Scientist: The target is BolA, a bacterial DNA-binding transcriptional regulator.

Target sequence: MTTTTTRKDSIQSKLLHALAPVHLDVENESRMHSVPVGSETHFKVLVVSEAFRGLSPVERHRRVNEILREEFRAGLHALTIRAMTPDEWERQGGAGFQSPACLGGSKADPGAKSG

Starting minibinder sequence: SENRAFSRSIFNAVYNGEIDPEDLNDKELDEFEAILDEDPEFLKEFSPRFLRALRRYIRRRKRRR

Structure prediction before any mutation:
Amino acid sequence: MTTTTTRKDSIQSKLLHALAPVHLDVENESRMHSVPVGSETHFKVLVVSEAFRGLSPVERHRRVNEILREEFRAGLHALTIRAMTPDEWERQGGAGFQSPACLGGSKADPGAKSG
Amino acid sequence: SENRAFSRSIFNAVYNGEIDPEDLNDKELDEFEAILDEDPEFLKEFSPRFLRALRRYIRRRKRRR
Repeated sequence: MTTTTTRKDSIQSKLLHALAPVHLDVENESRMHSVPVGSETHFKVLVVSEAFRGLSPVERHRRVNEILREEFRAGLHALTIRAMTPDEWERQGGAGFQSPACLGGSKADPGAKSG
Repeated sequence: SENRAFSRSIFNAVYNGEIDPEDLNDKELDEFEAILDEDPEFLKEFSPRFLRALRRYIRRRKRRR
């Protein structure tokens, strides 16, 4: 067992335990803000979990915030969250990986010539 | 406070269009207004048009409580 734990590791561990995600990405974004070098105050998380099924977007954000409550108390200042179900992830990720201009016949297409 | 930090993450999601501000609870609305008044460094990342619209919306929403 390692004895060194960064906030990134703590966030990762807590989200894995609480949500059993099929995909999890945790990135320290602190240096993109006006904070000291080495800070662990700003993170971005992408969490793909079946546990989000049936939850509204705001409920998903609340769930992640609650799971990470101790991190916020310890100095986590801001979190950017992308929270989706596996179906939503596959629809987005699988559709976008080949970079087609339109996948599945976009409706509210902004169009190349509007305007 | 942790409520302020929670609300910064939700603030990002409202800006990105992922969360409908109608779904915010009263505590979150209060924290959003506090962010708008007190956190200029965080606010630098958002368009002034969005911030003005959000401030107006929050004040309207709080009158409905």

Colleague: All structures here are modelled, so every binding effect is a prediction, not a measurement.

Scientist: The first trial is Glu2Ala + Ala13Gln + Glu28Arg. The binder's Glu2 forms salt bridges with the target's Arg69 and Arg73, Ala13 rests on its His61, and Glu28 pairs with its Arg62. Is predicted affinity enhanced over the start?

Colleague: No, greatly diminished, and no reliable pose emerges. Removing acids that face arginines, and reversing one charge, plausibly spoils the electrostatic match. The start remains the working design.

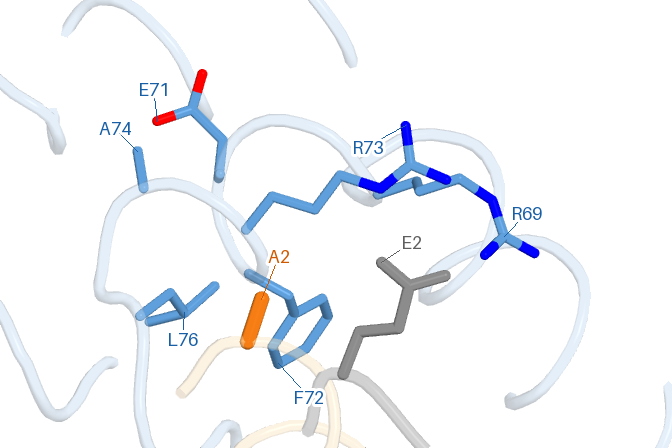
Glu2Ala near the target's Arg69, Phe72 and Arg73, with the old side chain gray, the new one orange and target residues blue. The close-ups each come from a single predicted structure, whose polar contacts are dashed; a bond that most other predictions lack is treated as absent in the text.

Scientist: Next is Arg8Ala + Asn16Gln + Glu45Ser. Arg8, in helix 1, hydrogen-bonds to the side chain and backbone of the target's His77. Asn16 has no steady partner, and Glu45 lies against the target's His33. Is the predicted effect positive, negative or null?

Colleague: Strongly negative. Ala8 only grazes His77, Gln16 and Ser45 find no lasting partner, and the binder's Ser9 leaves the target's Leu79. The shorter side chains probably cannot reach the target's loop histidines.

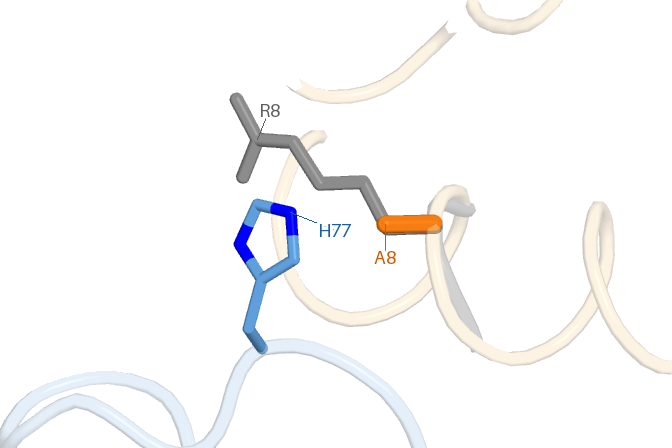
Arg8Ala beside the target's His77.

Scientist: Take Glu2Leu + Phe6Met + Asp23Glu. Glu2 pairs with the target's Arg69 and Arg73, Phe6 lies across its Asn65, Glu66, Arg69 and Phe72, and Asp23 meets its Val58 and Arg62. Where does this stand in predicted binding?

Colleague: Ahead, and it becomes the working design. Leu2 trades the salt bridges for packing against Arg69, Phe72 and Arg73. Met6 keeps Phe72 and a backbone hydrogen bond with Asn65, while Glu23 preserves the aspartate's contacts. A flexible chain may fit this target helix better than a rigid ring.

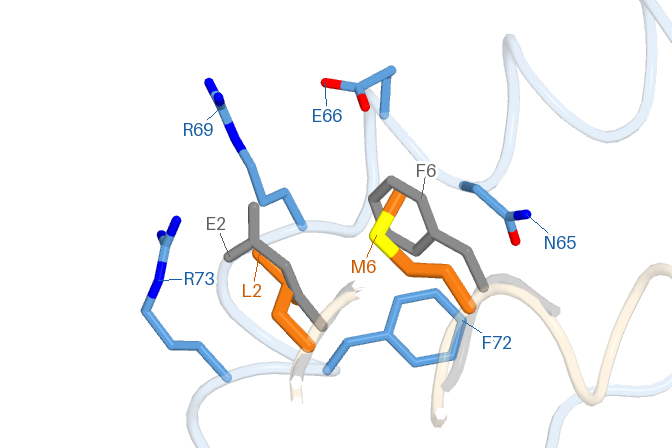
Phe6Met + Glu2Leu against the target's Asn65, Arg69, Phe72 and Arg73.

Scientist: Leu2Glu + Met6Glu + Glu23Asp changes those same residues, which sit at the target's Arg73, Phe72 and Val58, respectively. Is it likely to hurt the interaction?

Colleague: No, predicted binding stays about the same, so the working design stands. Glu2 pairs with Arg73, and Asp23 keeps its contacts. Glu6 still packs against Asn65 and Phe72 and adds a salt bridge to Arg69. This variant differs from the start only at position 6, suggesting that replacing phenylalanine drives the earlier gain.

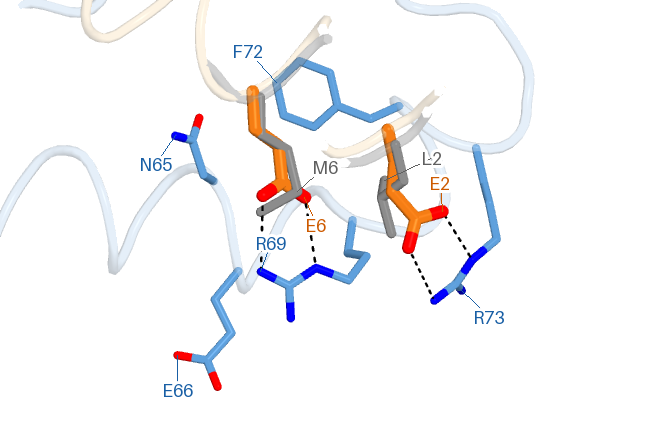
Met6Glu + Leu2Glu near the target's Asn65, Arg69, Phe72 and Arg73.

Scientist: Now Asn16Met + Ile19Phe + Glu23Phe. Asn16 brushes the target's Thr80. In the following binder loop, Ile19 covers the target's Pro57, Val58 and His61, and Glu23 has a backbone hydrogen bond with its Arg62. Does the variant lose predicted affinity?

Colleague: Yes, a great deal. Phe19 keeps the same partners, but Phe23 touches only Pro57 and Met16 has no steady contact. The binder shifts, and Met6 loses its hydrogen bond to the target's Asn65. The rings may be too bulky for this loop.

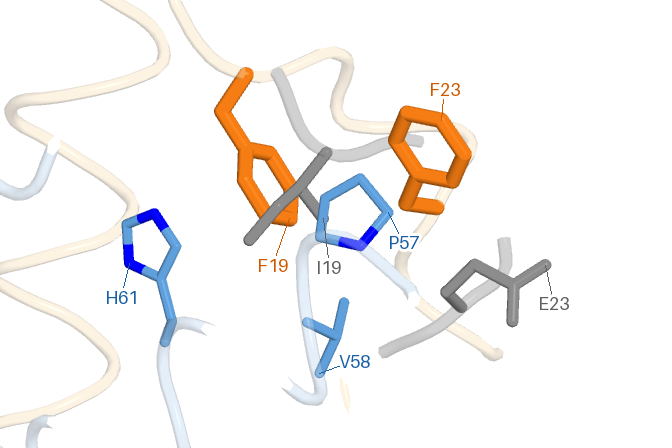
Ile19Phe + Glu23Phe by the target's Pro57, Val58 and His61.

Scientist: In Leu2Arg + Ala13Leu + Glu18Thr, the old residues contact the target's Arg69, Phe72 and Arg73, its His61, and its Arg82, respectively. Is the modelled association less stable?

Colleague: Yes, much less, with no dependable pose. Likely liabilities are an arginine facing arginines, crowding at His61, and removal of the acid that pairs with Arg82.

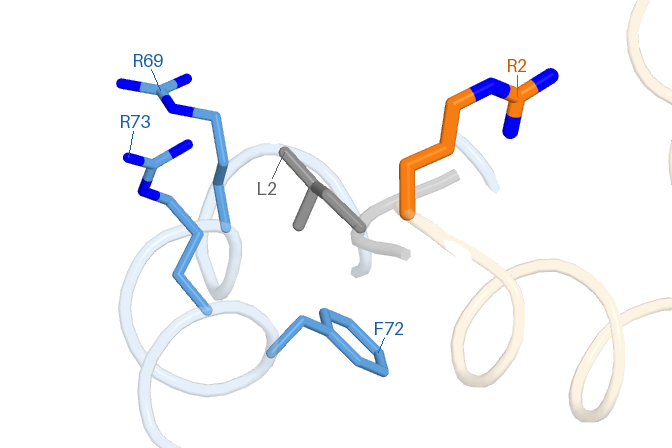
Leu2Arg near the target's Arg69, Phe72 and Arg73.

Scientist: Consider Leu2Met + Arg8Asn + Asp39Ser. Leu2 lies against the target's Arg69, Phe72 and Arg73, Arg8 grips its His77, and Asp39 skims that histidine. Is predicted affinity enhanced?

Colleague: No, sharply diminished. Met2 loses Arg69, Asn8 keeps only the bond to the His77 backbone, and Ser39 has no steady contact. The pose shifts, taking the binder's Phe50 and Leu54 off Pro110 in the target's tail. Again, a shorter residue 8 may hold His77 poorly.

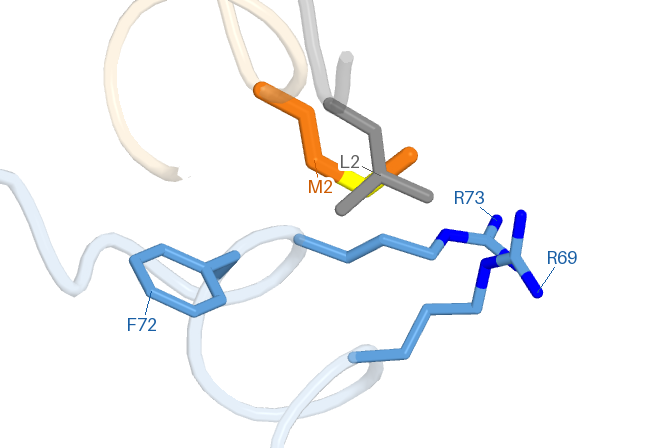
Leu2Met beside the target's Arg69, Phe72 and Arg73.

Scientist: Then comes Met6Glu + Arg8His + Glu23Phe, replacing residues that hold the target's Asn65 and Phe72, its His77, and its Val58 and Arg62. Is the predicted effect positive, negative or null?

Colleague: Heavily negative, and the binder cannot be placed with confidence. Glu6 is tolerated in an earlier variant, so suspicion falls on losing Arg8 or putting a ring at position 23.

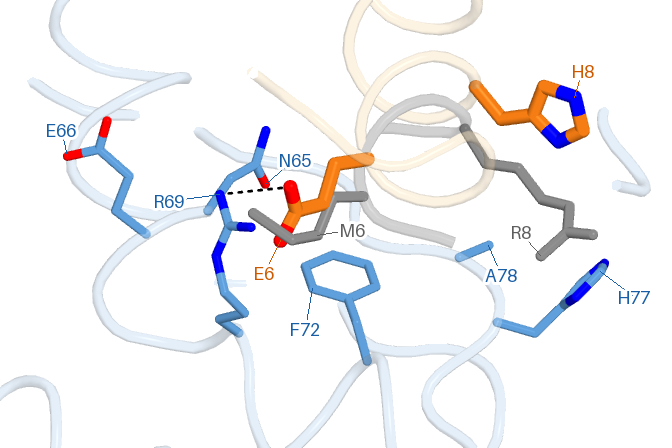
Met6Glu + Arg8His near the target's Asn65, Phe72 and His77.

Scientist: Tyr15Leu + Phe50Asp + Arg60Trp involves the target's tail. Tyr15 grazes its Ala108, while in binder helix 4, Phe50 rests on its Pro110 and Arg60 brushes its Gly111 and Ser114. Where does this stand in predicted binding?

Colleague: Behind the working design. Leu15 and Trp60 make no steady contact, Asp50 only skims the target's Gly104, and the binder's Leu54 also leaves Pro110. A small charged group is probably a poor replacement for a ring against proline.

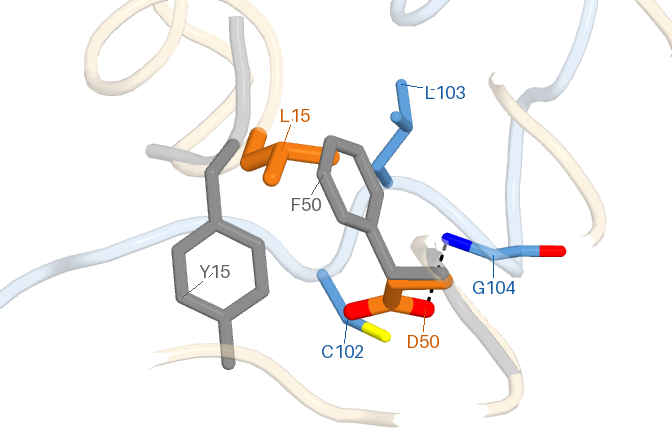
Phe50Asp + Tyr15Leu with the target's Cys102, Leu103 and Gly104.

Scientist: What about Ser9Asp + Glu18Asp + Arg60Met? Ser9 hydrogen-bonds to the target's Asn65 and touches its Leu79, Glu18 pairs with its Arg82, and Arg60 brushes its tail. Is this likely to hurt?

Colleague: Yes, it is predicted to hurt. Asp9 hydrogen-bonds to His61 and Asn65 and packs against the target's Leu79 and Ile81. But the pose shifts, Asp18 trades Arg82 for His61, and Met60, Phe50 and Leu54 leave the tail. Those losses, or a charge beside nonpolar residues, may outweigh the new bonds.

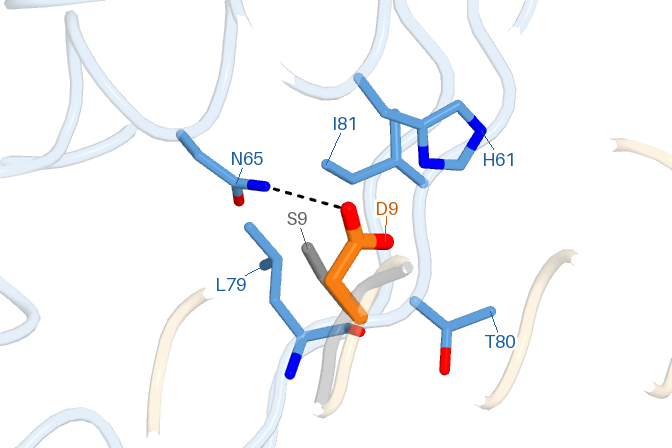
Ser9Asp among the target's His61, Asn65, Leu79 and Ile81.

Scientist: Next, Glu23Val + Glu28Trp + Ser47Tyr. Both glutamates engage the target's Arg62, Glu28 through a salt bridge from helix 2, while Ser47 has no steady partner. Is predicted affinity lost?

Colleague: Yes, severely, and no trustworthy pose remains. Stripping both acids from around Arg62 is a plausible cause.

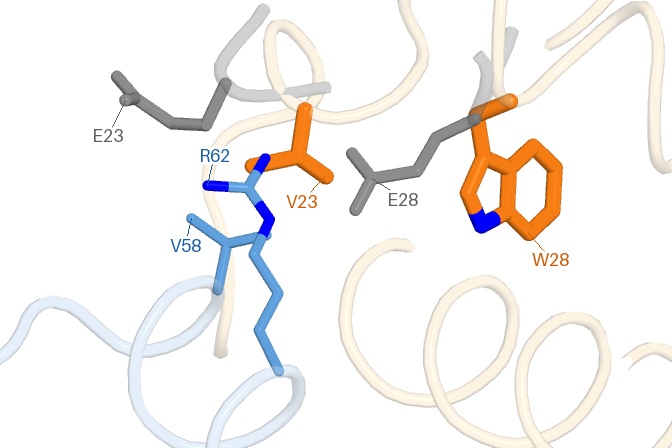
Glu23Val + Glu28Trp near the target's Val58 and Arg62.

Scientist: In Tyr15Gln + Asn16Tyr + Tyr57Glu, Tyr15 and Asn16 lightly touch the target's Ala108 and Thr80, and the binder's Tyr57 lies on the target's Pro110 and Gly111. Is the modelled association less stable?

Colleague: Yes, far less. None of the new residues holds a contact, and the binder shifts. Its Phe50 leaves Pro110, and its Asn12 loses hydrogen bonds to the target's Thr80 and Leu79 backbone. The damage seems to spread from the tail to the target's strand.

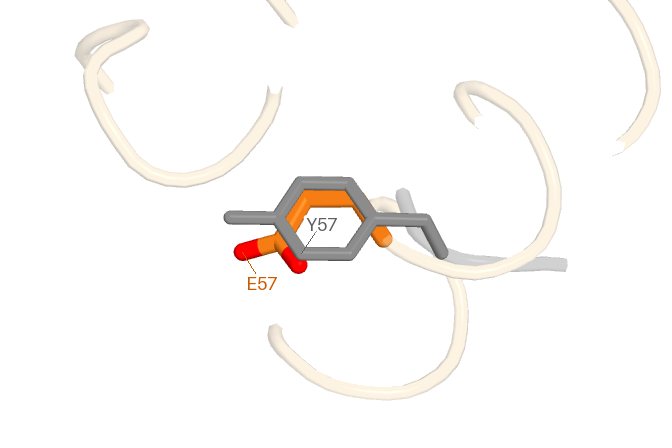
Close-up of Tyr57Glu on the binder.

Scientist: Take Leu2Tyr + Glu18Asp + Ile19Tyr. Leu2 meets the target's Arg69, Phe72 and Arg73, Glu18 its Arg82, and Ile19 its Pro57, Val58 and His61. Is predicted affinity enhanced?

Colleague: No, greatly diminished. Tyr2 and Asp18 keep their partners, but Tyr19 loses Val58. The pose shifts, breaking Glu23's backbone bond with the target's Arg62 and pulling Phe50 and Leu54 off its tail. As with phenylalanine, a ring at 19 may be too large.

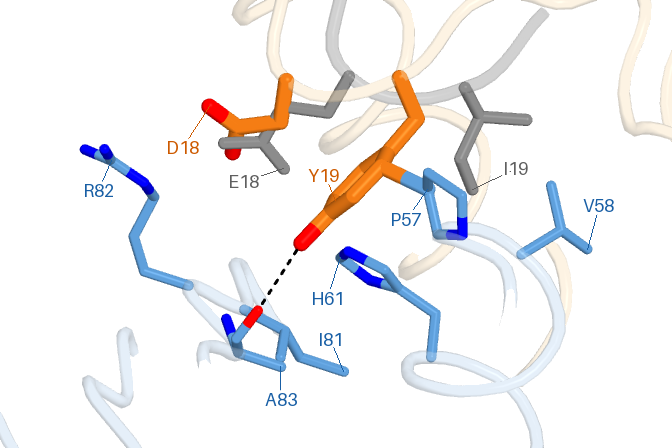
Glu18Asp + Ile19Tyr near the target's Pro57, Val58, His61 and Arg82.

Scientist: Now Ala5Gly + Ser9Thr + Ile19Val. Ala5 touches the target's Phe72, Ser9 its Asn65 and Leu79, and Ile19 its Pro57, Val58 and His61. Is the predicted effect positive, negative or null?

Colleague: Positive, making this the working design. Thr9 packs against Asn65, Leu79 and the target's Ile81, and its hydrogen bond now goes to the Leu79 backbone. Val19 keeps its partners, Gly5 only grazes the target, and Leu2 loses its packing. Threonine's added methyl and smaller residues at 5 and 19 may allow a closer fit, though their contributions cannot be separated.

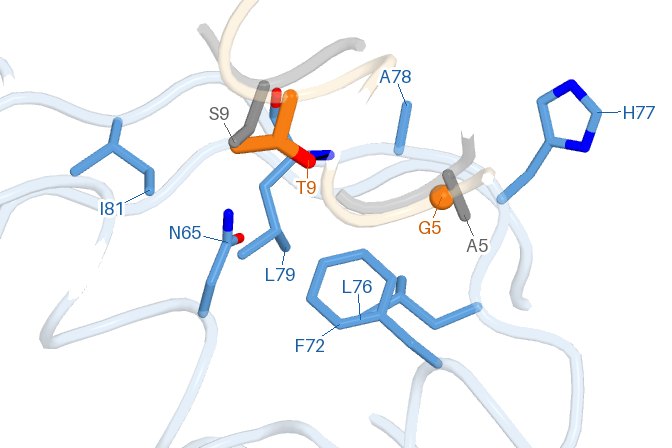
Ser9Thr + Ala5Gly by the target's Asn65, Phe72, Leu79 and Ile81.

Scientist: Consider Ile10His + Glu28Lys + Glu45Gln. Ile10 skims the target's His61, Arg62 and Asn65, Glu28 pairs with that arginine, and Glu45 hydrogen-bonds to the target's His33. Where does this stand in predicted binding?

Colleague: Far behind, without a credible pose. Lys28 would be expected to repel Arg62, echoing the Arg28 variant, though the other substitutions may contribute.

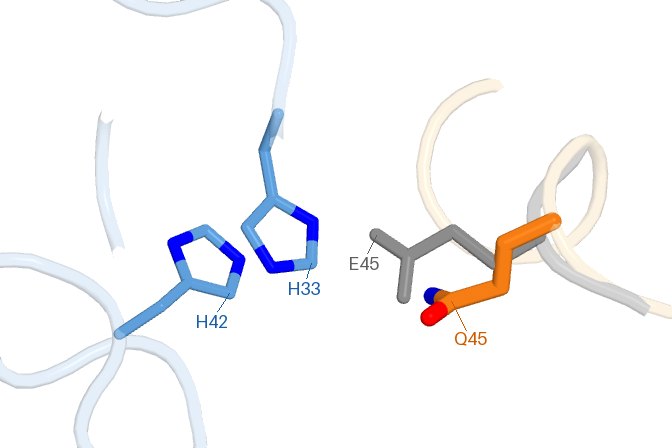
Glu45Gln near the target's His33 and His42.

Scientist: And Met6Glu + Glu23Asp + Glu28Asp? Met6 lies on the target's Asn65, Arg69 and Phe72, Glu23 meets its Val58 and Arg62, and Glu28 pairs with Arg62. Is this likely to hurt?

Colleague: No, predicted binding is about level, and the working design is unchanged. Glu6 forms a salt bridge with Arg69. Asp23 keeps Val58 but loses the backbone bond, while Asp28 still pairs with Arg62. At 28, charge appears to matter more than length.

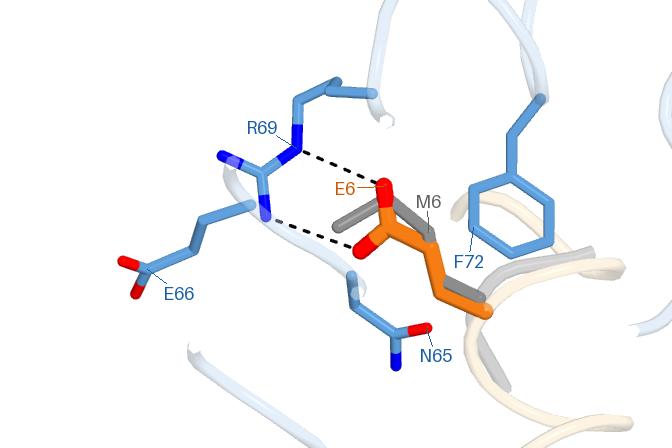
Met6Glu against the target's Asn65, Arg69 and Phe72.

Scientist: Which design is best overall?

Colleague: The one carrying Glu2Leu + Ala5Gly + Phe6Met + Ser9Thr + Ile19Val + Asp23Glu. It has a confidently modelled interface and is predicted to bind far better than the start.

Final sequence: SLNRGMSRTIFNAVYNGEVDPEELNDKELDEFEAILDEDPEFLKEFSPRFLRALRRYIRRRKRRR

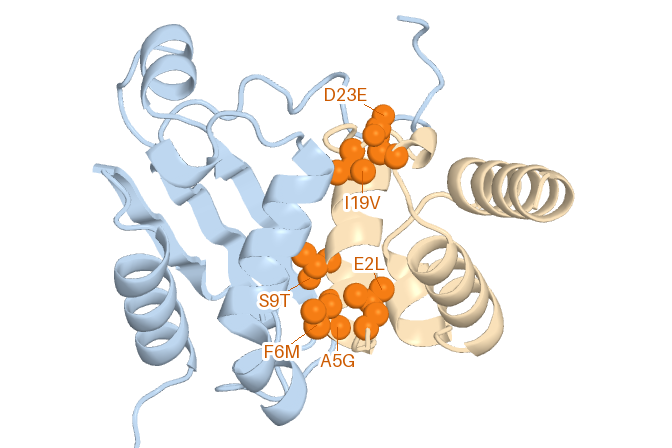
The final complex, with the target pale blue, the binder pale orange and side chains that differ from the start as orange spheres.

Scientist: What does this target want from a binder?

Colleague: Along binder helix 1, the predictions favor methionine or glutamate at 6 against the target's Asn65, Arg69 and Phe72, and arginine at 8 for its His77. They favor threonine at 9 and asparagine at 12 by its Leu79, and a small alanine at 13 against its His61. Beyond that helix, they favor valine or isoleucine at 19 on the target's Pro57, Val58 and His61. Acids suit the other main contacts: Glu18 for the target's Arg82, glutamate or aspartate at 23 and 28 near its Arg62, and Glu45 for its His33.

The predictions argue against positive charges facing the target's arginines, aromatic rings at 19 or 23, shortening Arg8, and acids replacing the binder's Phe50 or Tyr57. Since every trial combines substitutions, most of these preferences remain inferences.